# Minibinder mutations against a Streptomyces PqqD family chaperone

A phenylalanine on a beta strand sits at the heart of this site on the lasso peptide biosynthesis PqqD family chaperone from Streptomyces, offering a binder both its backbone and its ring.

Target sequence: MRLAQSVSTLDTDDGTVLLHERDGKFYQLNATGSEVLSRLLAGERLPDVVSGIAERSGAVRETVHRDVTALIDRLRGAGLVAP

Starting minibinder, 94 residues: GFPFPMIRELKKIKNFGKGAYDEENFDEAAFEAEVRKALKKAEKKNGKKFSADAEIKSAAFDEETNILWMSIRDKGKNYLVKIDKDLNLSIYKL

The two are predicted to dock like this:
């Protein structure tokens, strides 16, 4: 996974802001979403990202997997990431 | 599970003290004018200025943090700009 062209990011105290420069839309990731994106951009595999978040948060792994998958789908749908 | 949402789109919202948001009555020109006013005030407070030819390419207001975000093109360069509720100005070259 990689950021789409013309997407800029900025890490803030409250998470990551993404700007899609072509459409002028801004997005805010919360702390968990920021971690998911950062680890996937670094080349980590989805199962490892899900397991790490579930362990840190204490959440049920299946719920984390569903939420992370939904995040990835929204990032792709907004044109923020590419394969 | 995690609190939803992990991601949210920031909106162009006229939240500078006037009633509830209404898409049918949203005045984009009024929003753009308030964004320019906020930038001018923040520049004065922080002793920083974009050129007279700078273009605000887009802006959005984050209601949860009260932070105004904008992208600015100035002298061939692009910037991401953050203005918080106290008019503190942060400028990030893209």
């Amino acid at each position: 996974m990689r950021l789409a062209q013309s997407v800029s990011t900025l890490d803030t105290d409250d998470g990551t802001v993404l700007l899609h420069e072509r459409d002028g839309k801004f997005y805010q990731l919360n702390a968990t979403g920021s971690e998911v994106l950062s680890r996937l951009l670094a080349g980590e595999r989805l199962p490892d990202v899900v397991s790490g978040i579930a362990e840190r948060s204490g959440a049920v792994r299946e719920t984390v997997h569903r939420d992370v998958t939904a995040l990835i789908d929204r990032l792709r749908g907004a044109g923020l990431v590419a394969p | 599970g995690f609190p939803f949402p992990m991601i949210r789109e920031l909106k162009k919202i006229k939240n500078f003290g006037k009633g509830a948001y209404d898409e049918e009555n949203f005045d984009e020109a009024a929003f753009e004018a308030e964004v320019r006013k906020a930038l001018k005030k923040a520049e004065k407070k922080n002793g920083k200025k974009f050129s007279a030819d700078a273009e605000i390419k887009s802006a959005a207001f984050d209601e949860e943090t009260n932070i105004l975000w904008m992208s600015i093109r100035d002298k061939g360069k692009n910037y991401l700009v953050k203005i918080d509720k106290d008019l503190n100005l942060s400028i990030y070259k893209l």

That residue is target Phe26. The binder's first strand pairs with it and with target Gln28, the preceding loop lies against the target's helices, and later strands cover the target's sheet. All structures and binding outcomes here are predictions, with no measurements behind them. Each candidate mutates the incumbent, the best design so far.

## 1. F4P and L10P

F4P with L10P is predicted to be tolerated, and the incumbent stays. Binder Pro10 loses the first strand's backbone hydrogen bond to target Phe26 but still packs there, while Pro4 grazes target Asn30. New contacts from binder Ser58, Ile67 and Leu80 may compensate.

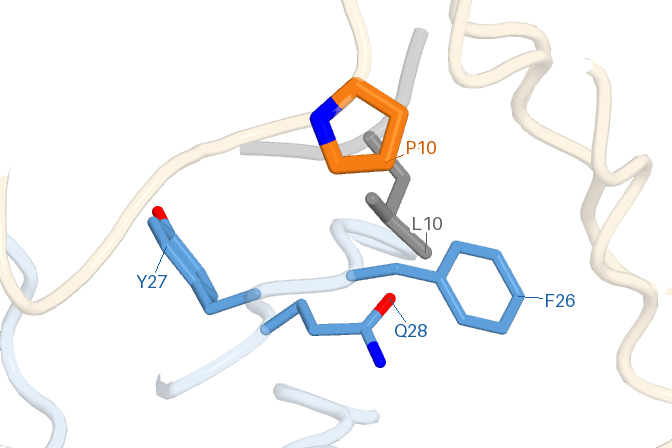
L10P is shown with the old side chain gray, the new one orange, and target Phe26, Tyr27 and Gln28 blue. In every panel, a dashed line is a polar contact in that particular model; the discussion ignores those that don't recur across predictions.

## 2. I7L and M70L

I7L with M70L comes out ahead in the prediction, and both carry forward. On the first strand, binder Leu7 keeps target Tyr27, Leu29, Arg74 and Leu75, trading Leu71 for Leu80. Position 70 only brushes target Phe26 either way, so a better fit in the largely hydrophobic pocket around Leu7 is the likelier, though unisolated, cause.

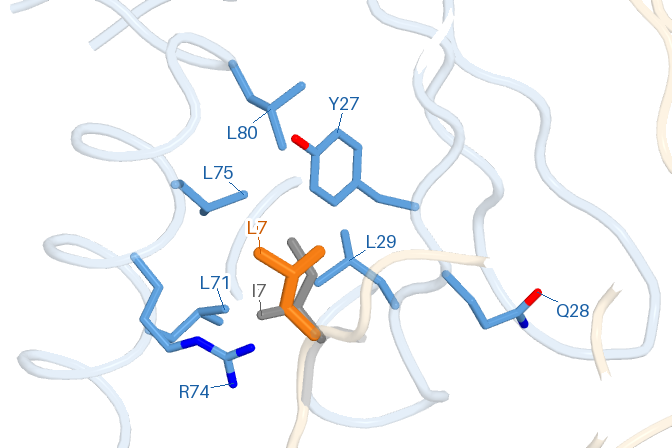
I7L appears among target Tyr27, Leu29, Leu71, Arg74, Leu75 and Leu80.

## 3. R8L and L70M

Predicted affinity is far lower with R8L and L70M. Binder Arg8 pairs with and packs against target Gln28, whereas Leu8 meets Asn30 in a shifted pose that costs binder Met6 its backbone pairing. Met70 is compatible with the starting pose, so suspicion falls on Leu8.

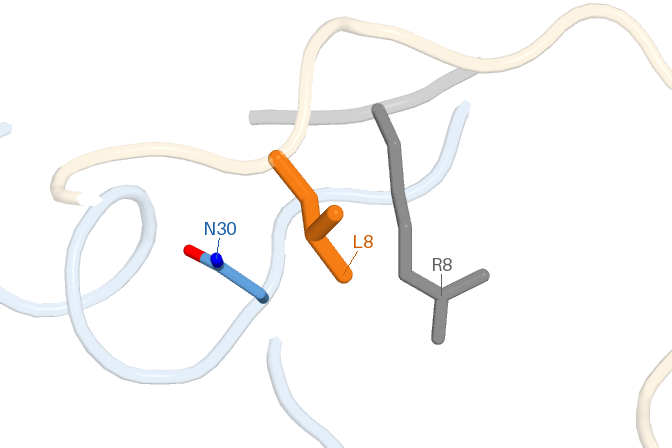
R8L is shown near target Asn30, with the old binder laid onto the new pose.

## 4. F2R and R8L

F2R with R8L ranks far worse. The binder's loop gives up Phe2's packing against target Thr32, Val64 and Asp67, and Leu8 moves onto the target's helices. Both R8L candidates shift, suggesting that leucine draws the strand toward a more hydrophobic surface.

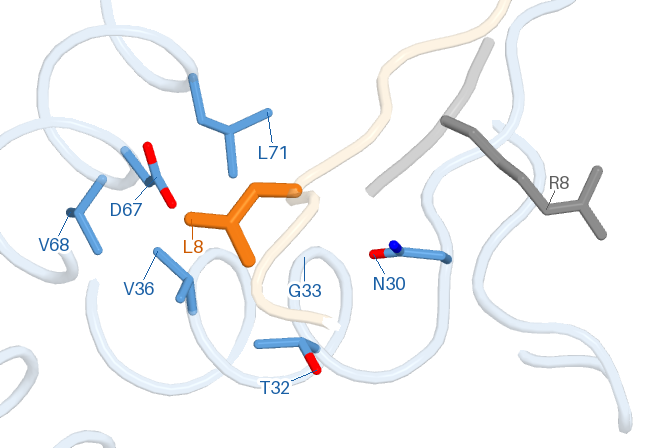
R8L appears by target Thr32, Val36, Val68 and Leu71, with the old binder overlaid on the new pose.

## 5. G1S and R8Y

Computed binding goes down with G1S and R8Y. Binder position 1 makes no lasting contact either way, and Tyr8 keeps arginine's pairing and packing with target Gln28. The contacts do not explain the loss.

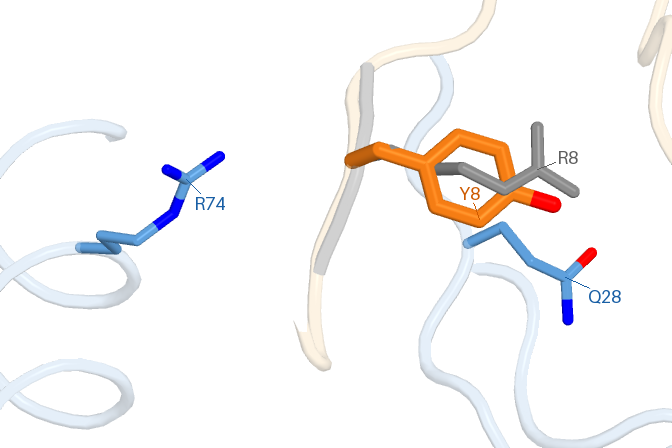
R8Y is shown with target Gln28 and Arg74.

## 6. F2Y and R8Q

F2Y with R8Q comes out behind in the prediction. Binder Tyr2 keeps its packing and adds a hydrogen bond to target Asp67. Binder Gln8 holds the backbone pairing but stops packing against target Gln28, which may outweigh that gain.

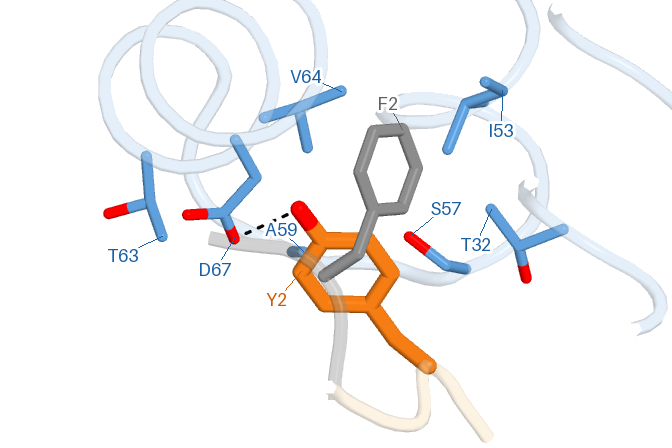
F2Y appears near target Thr32, Val64 and Asp67, with the old binder overlaid on the new pose.

## 7. L7A and L10F

Together, L7A and L10F are predicted to be highly damaging. Binder Ala7 only skims the pocket that leucine fills, while Phe10 preserves the backbone bond to target Phe26. Lost hydrophobic burial at position 7 is the probable cause.

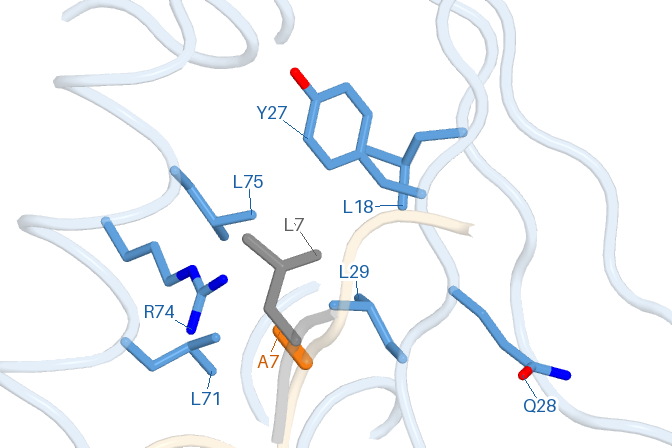
L7A is shown among target Tyr27, Leu29, Leu71, Arg74 and Leu75.

## 8. S71F and Y92L

Predicted affinity is higher with S71F and Y92L, which join the incumbent. On the binder's third strand, serine hardly reaches the target, whereas Phe71 packs against target Leu19 and Glu21. Binder Asn78 and Leu94 also gain contacts with that glutamate, and Leu92 still meets target Leu10. The ring plausibly fills a gap, though neither mutation is tested alone.

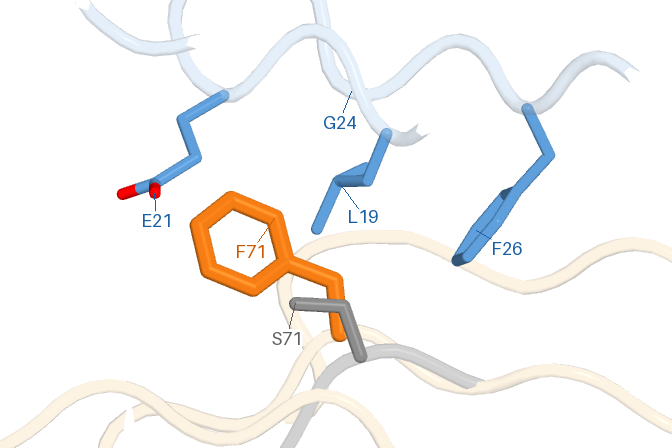
S71F appears beside target Leu19, Glu21 and Phe26.

## 9. E9L and F71I

The candidate with E9L and F71I ranks far worse. In the incumbent, Glu9 rests on target Tyr27, and Phe71 on target Leu19 and Glu21. The mutant has no reliable pose, so its contacts cannot apportion blame.

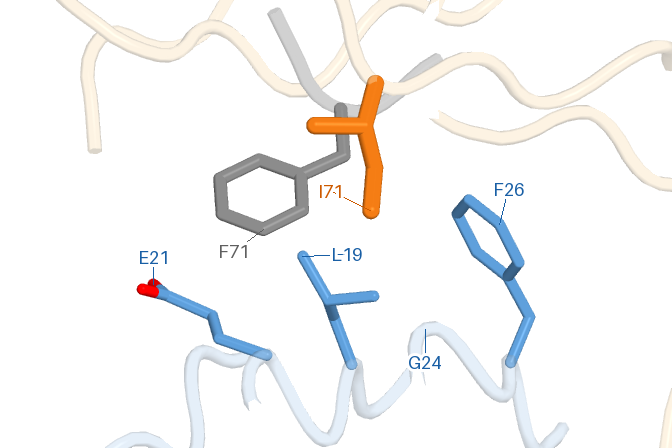
F71I is shown with target Leu19, Glu21 and Phe26.

## 10. L7H and E9Y

With L7H and E9Y, computed binding goes down sharply. The pose shifts, leaving binder His7 just brushing target Arg74, and Tyr9 away from target Tyr27. A polar imidazole probably suits the leucine pocket poorly, although either mutation could drive the movement.

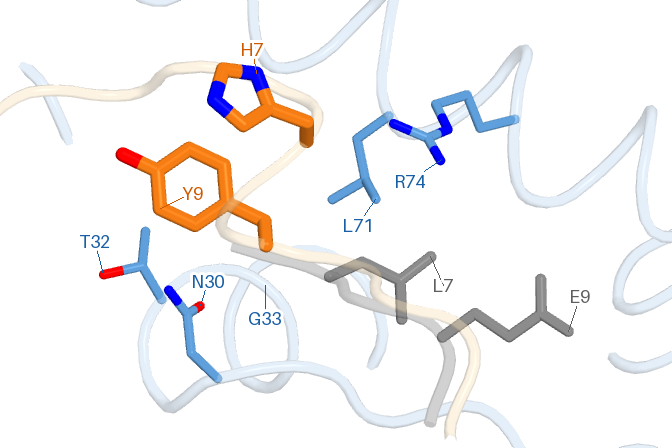
L7H and E9Y appear near target Asn30, Leu71 and Arg74, with the old binder overlaid on the new pose.

## 11. L7F and L10Y

L7F with L10Y ranks worse. Both binder residues keep their contacts, with Phe7 adding target Leu71 and Leu80, and Tyr10 adding target Gln28. The rings may crowd the strand, but the contacts alone do not explain the decline.

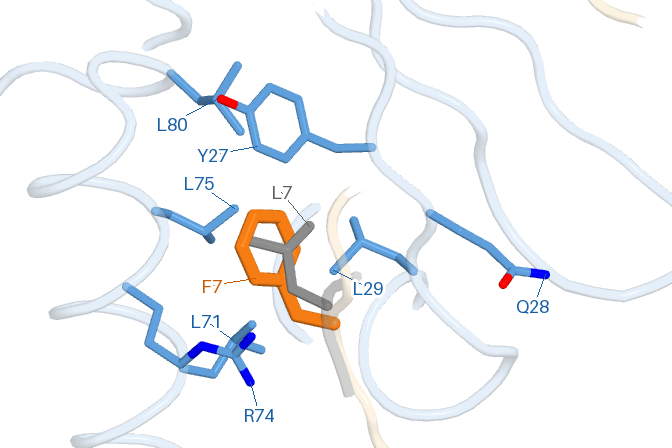
L7F is shown among target Tyr27, Leu29, Leu71, Leu75 and Leu80.

## 12. L70W and L92V

L70W and L92V lower the predicted affinity. Despite its size, binder Trp70 still only grazes target Phe26. On the fifth strand, Val92 keeps target Leu10, but nearby binder Leu94 loses target Glu21, perhaps loosening this edge.

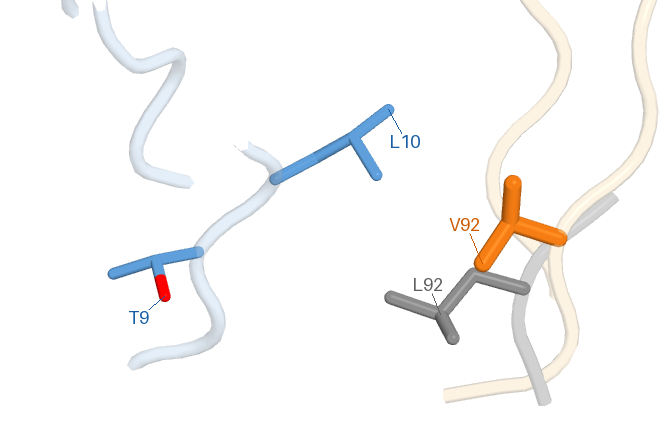
L92V appears beside target Thr9 and Leu10.

## 13. G1R and R8V

The prediction puts G1R with R8V behind the incumbent. Binder Arg1 finds no steady partner, and Val8 keeps the backbone bond to target Gln28 without packing against it. Valine suits strands but may be too short here.

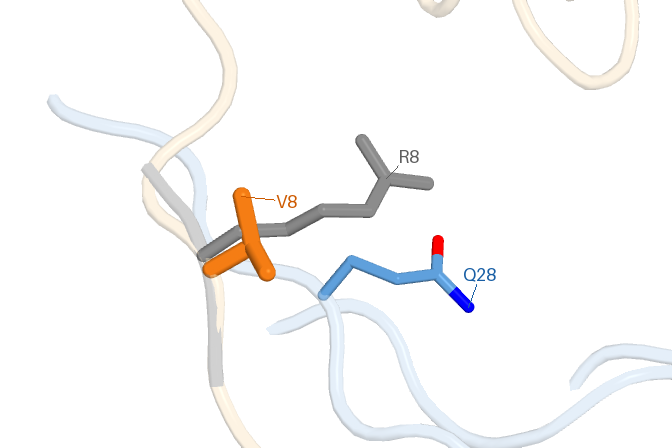
R8V is shown with target Gln28.

## 14. L10M and S58Y

L10M with S58Y gives much lower predicted affinity. Binder Met10 stays paired with target Phe26. On the second strand, Tyr58 replaces serine's hydrogen bond to target Gly24 with bonds to the Glu21 and Arg22 backbone, while binder Asn78 and Leu94 lose target Glu21. The bulky ring may disturb a close fit.

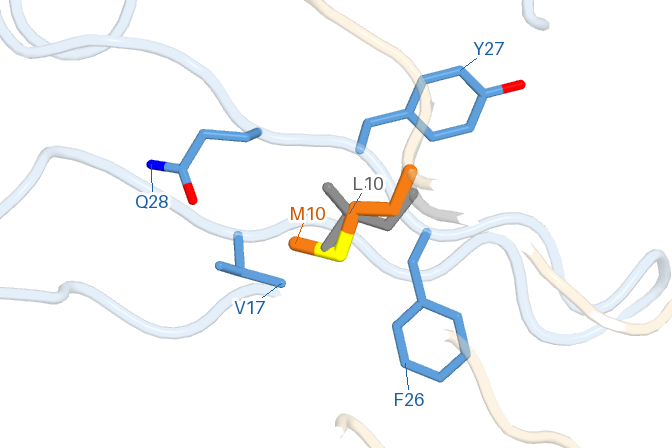
L10M appears among target Val17, Phe26, Tyr27 and Gln28.

## 15. F2Q and S58I

F2Q and S58I come out far behind in the prediction. They remove the binder's ring near target Asp67 and its hydroxyl near target Gly24. Either loss could matter, but no dependable pose emerges to show which.

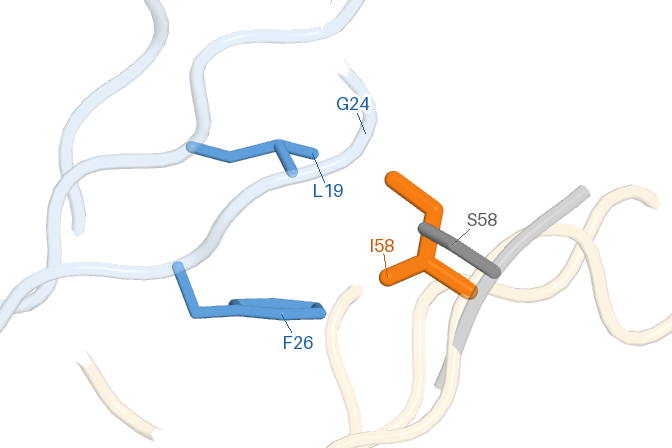
S58I is shown with target Leu19, Gly24 and Phe26.

## 16. E9W and T65D

E9W with T65D is predicted to be damaging. In a shifted pose, binder Trp9 leaves target Tyr27 for Asn30 and the helices, possibly drawn by their hydrophobic surface. Binder Asp65 loses threonine's loop contact with target Asp14, consistent with repulsion between like charges.

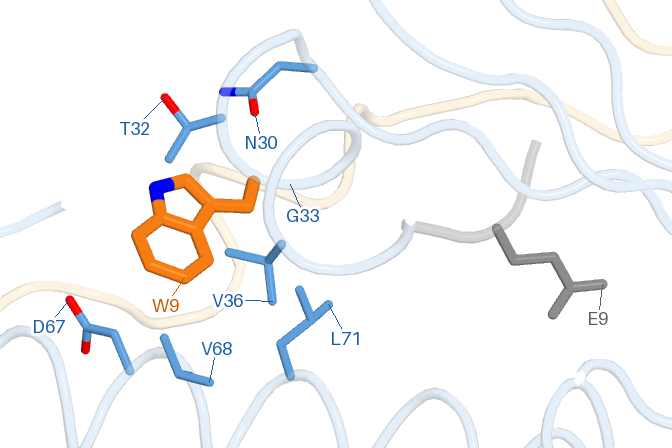
E9W appears by target Asn30, Val36, Val68 and Leu71, with the old binder overlaid on the new pose.

## 17. R8Q and L80F

R8Q with L80F leaves computed binding about level, and neither is kept. Binder Gln8 trades packing on target Gln28 for another hydrogen bond. On the fourth strand, Phe80 reaches beyond target Phe26 across the sheet, including Val17 and Leu19. That broader packing may offset a cost at position 8.

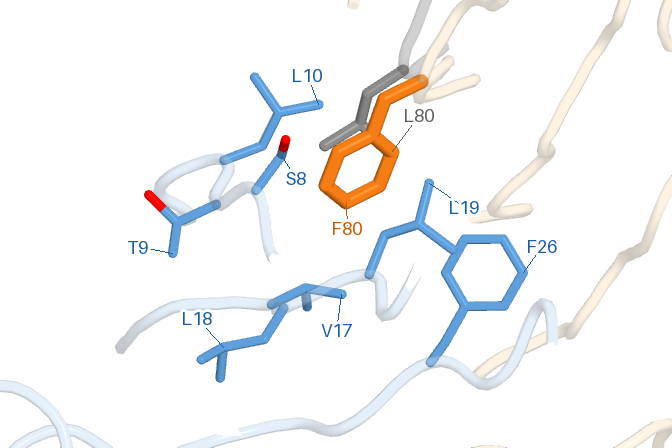
L80F is shown against target Ser8, Leu10, Val17, Leu19 and Phe26.

## 18. W69A and L94I

W69A with L94I ranks about the same, so the incumbent stands. Binder Ala69, on the third strand, keeps target Phe26 but loses Leu10, Thr12 and Val17, while binder Ile94 retains leucine's contacts. The tryptophan seems less essential than its footprint suggests.

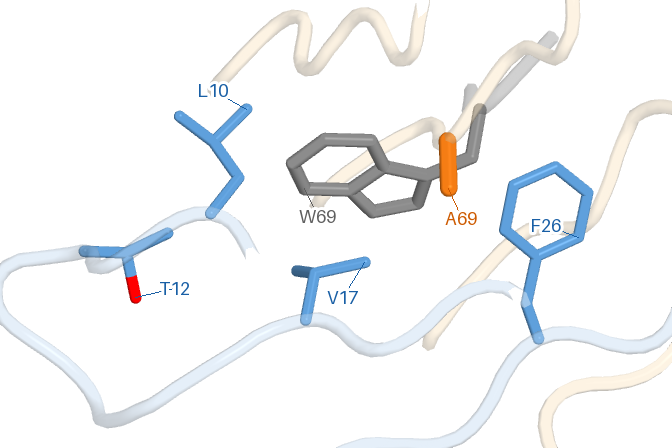
W69A appears with target Leu10, Thr12, Val17 and Phe26.

## 19. F4P and M6R

With F4P and M6R, computed binding goes up, and both are kept. Binder Arg6 stays paired with target Asn30 and adds a hydrogen bond there, giving up methionine's helix contacts. Binder Pro4 also bonds to that asparagine through its backbone, while Pro3 and Pro5 engage target Thr32. Proline may stiffen the loop, but candidate 1 carries F4P without a net gain, so the credit stays with the pair.

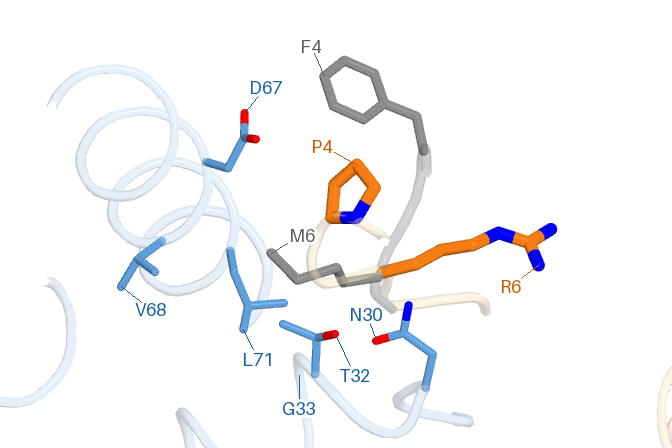
M6R and F4P are shown near target Asn30, Thr32, Asp67 and Leu71.

## The resulting design

Candidate 19 is the overall best and ranks far better than the start, carrying F4P, M6R, I7L, M70L, S71F and Y92L.

Final sequence: GFPPPRLRELKKIKNFGKGAYDEENFDEAAFEAEVRKALKKAEKKNGKKFSADAEIKSAAFDEETNILWLFIRDKGKNYLVKIDKDLNLSILKL

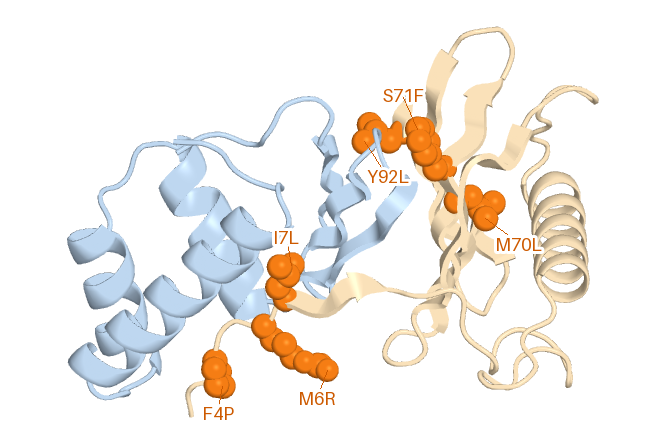
The final complex shows the target pale blue and the binder pale orange, with side chains that differ from the start as orange spheres.

## What this target wants

The predictions favor a binder strand and loop paired along target Phe26, Gln28 and Asn30. On the binder, they prefer leucine in the pocket at position 7, arginine's long side chain at 8, and glutamate at 9 against target Tyr27. Leucine serves at binder position 10, and the favored loop combines Phe2, Pro4 and Arg6.

Across the sheet, the best design places a small hydrogen-bonding serine at 58 beside target Gly24, an aromatic ring at 71 over target Leu19 and Glu21, and leucine at 92. Binder positions 69 and 80 appear more permissive.

The predictions disfavor tiny, polar or aromatic replacements at 7, hydrophobic replacements at 8 or 9, bulk at 58, and loss of the ring at 2. Because the mutations come in pairs, each preference is an inference, and added contacts alone do not ensure higher predicted affinity.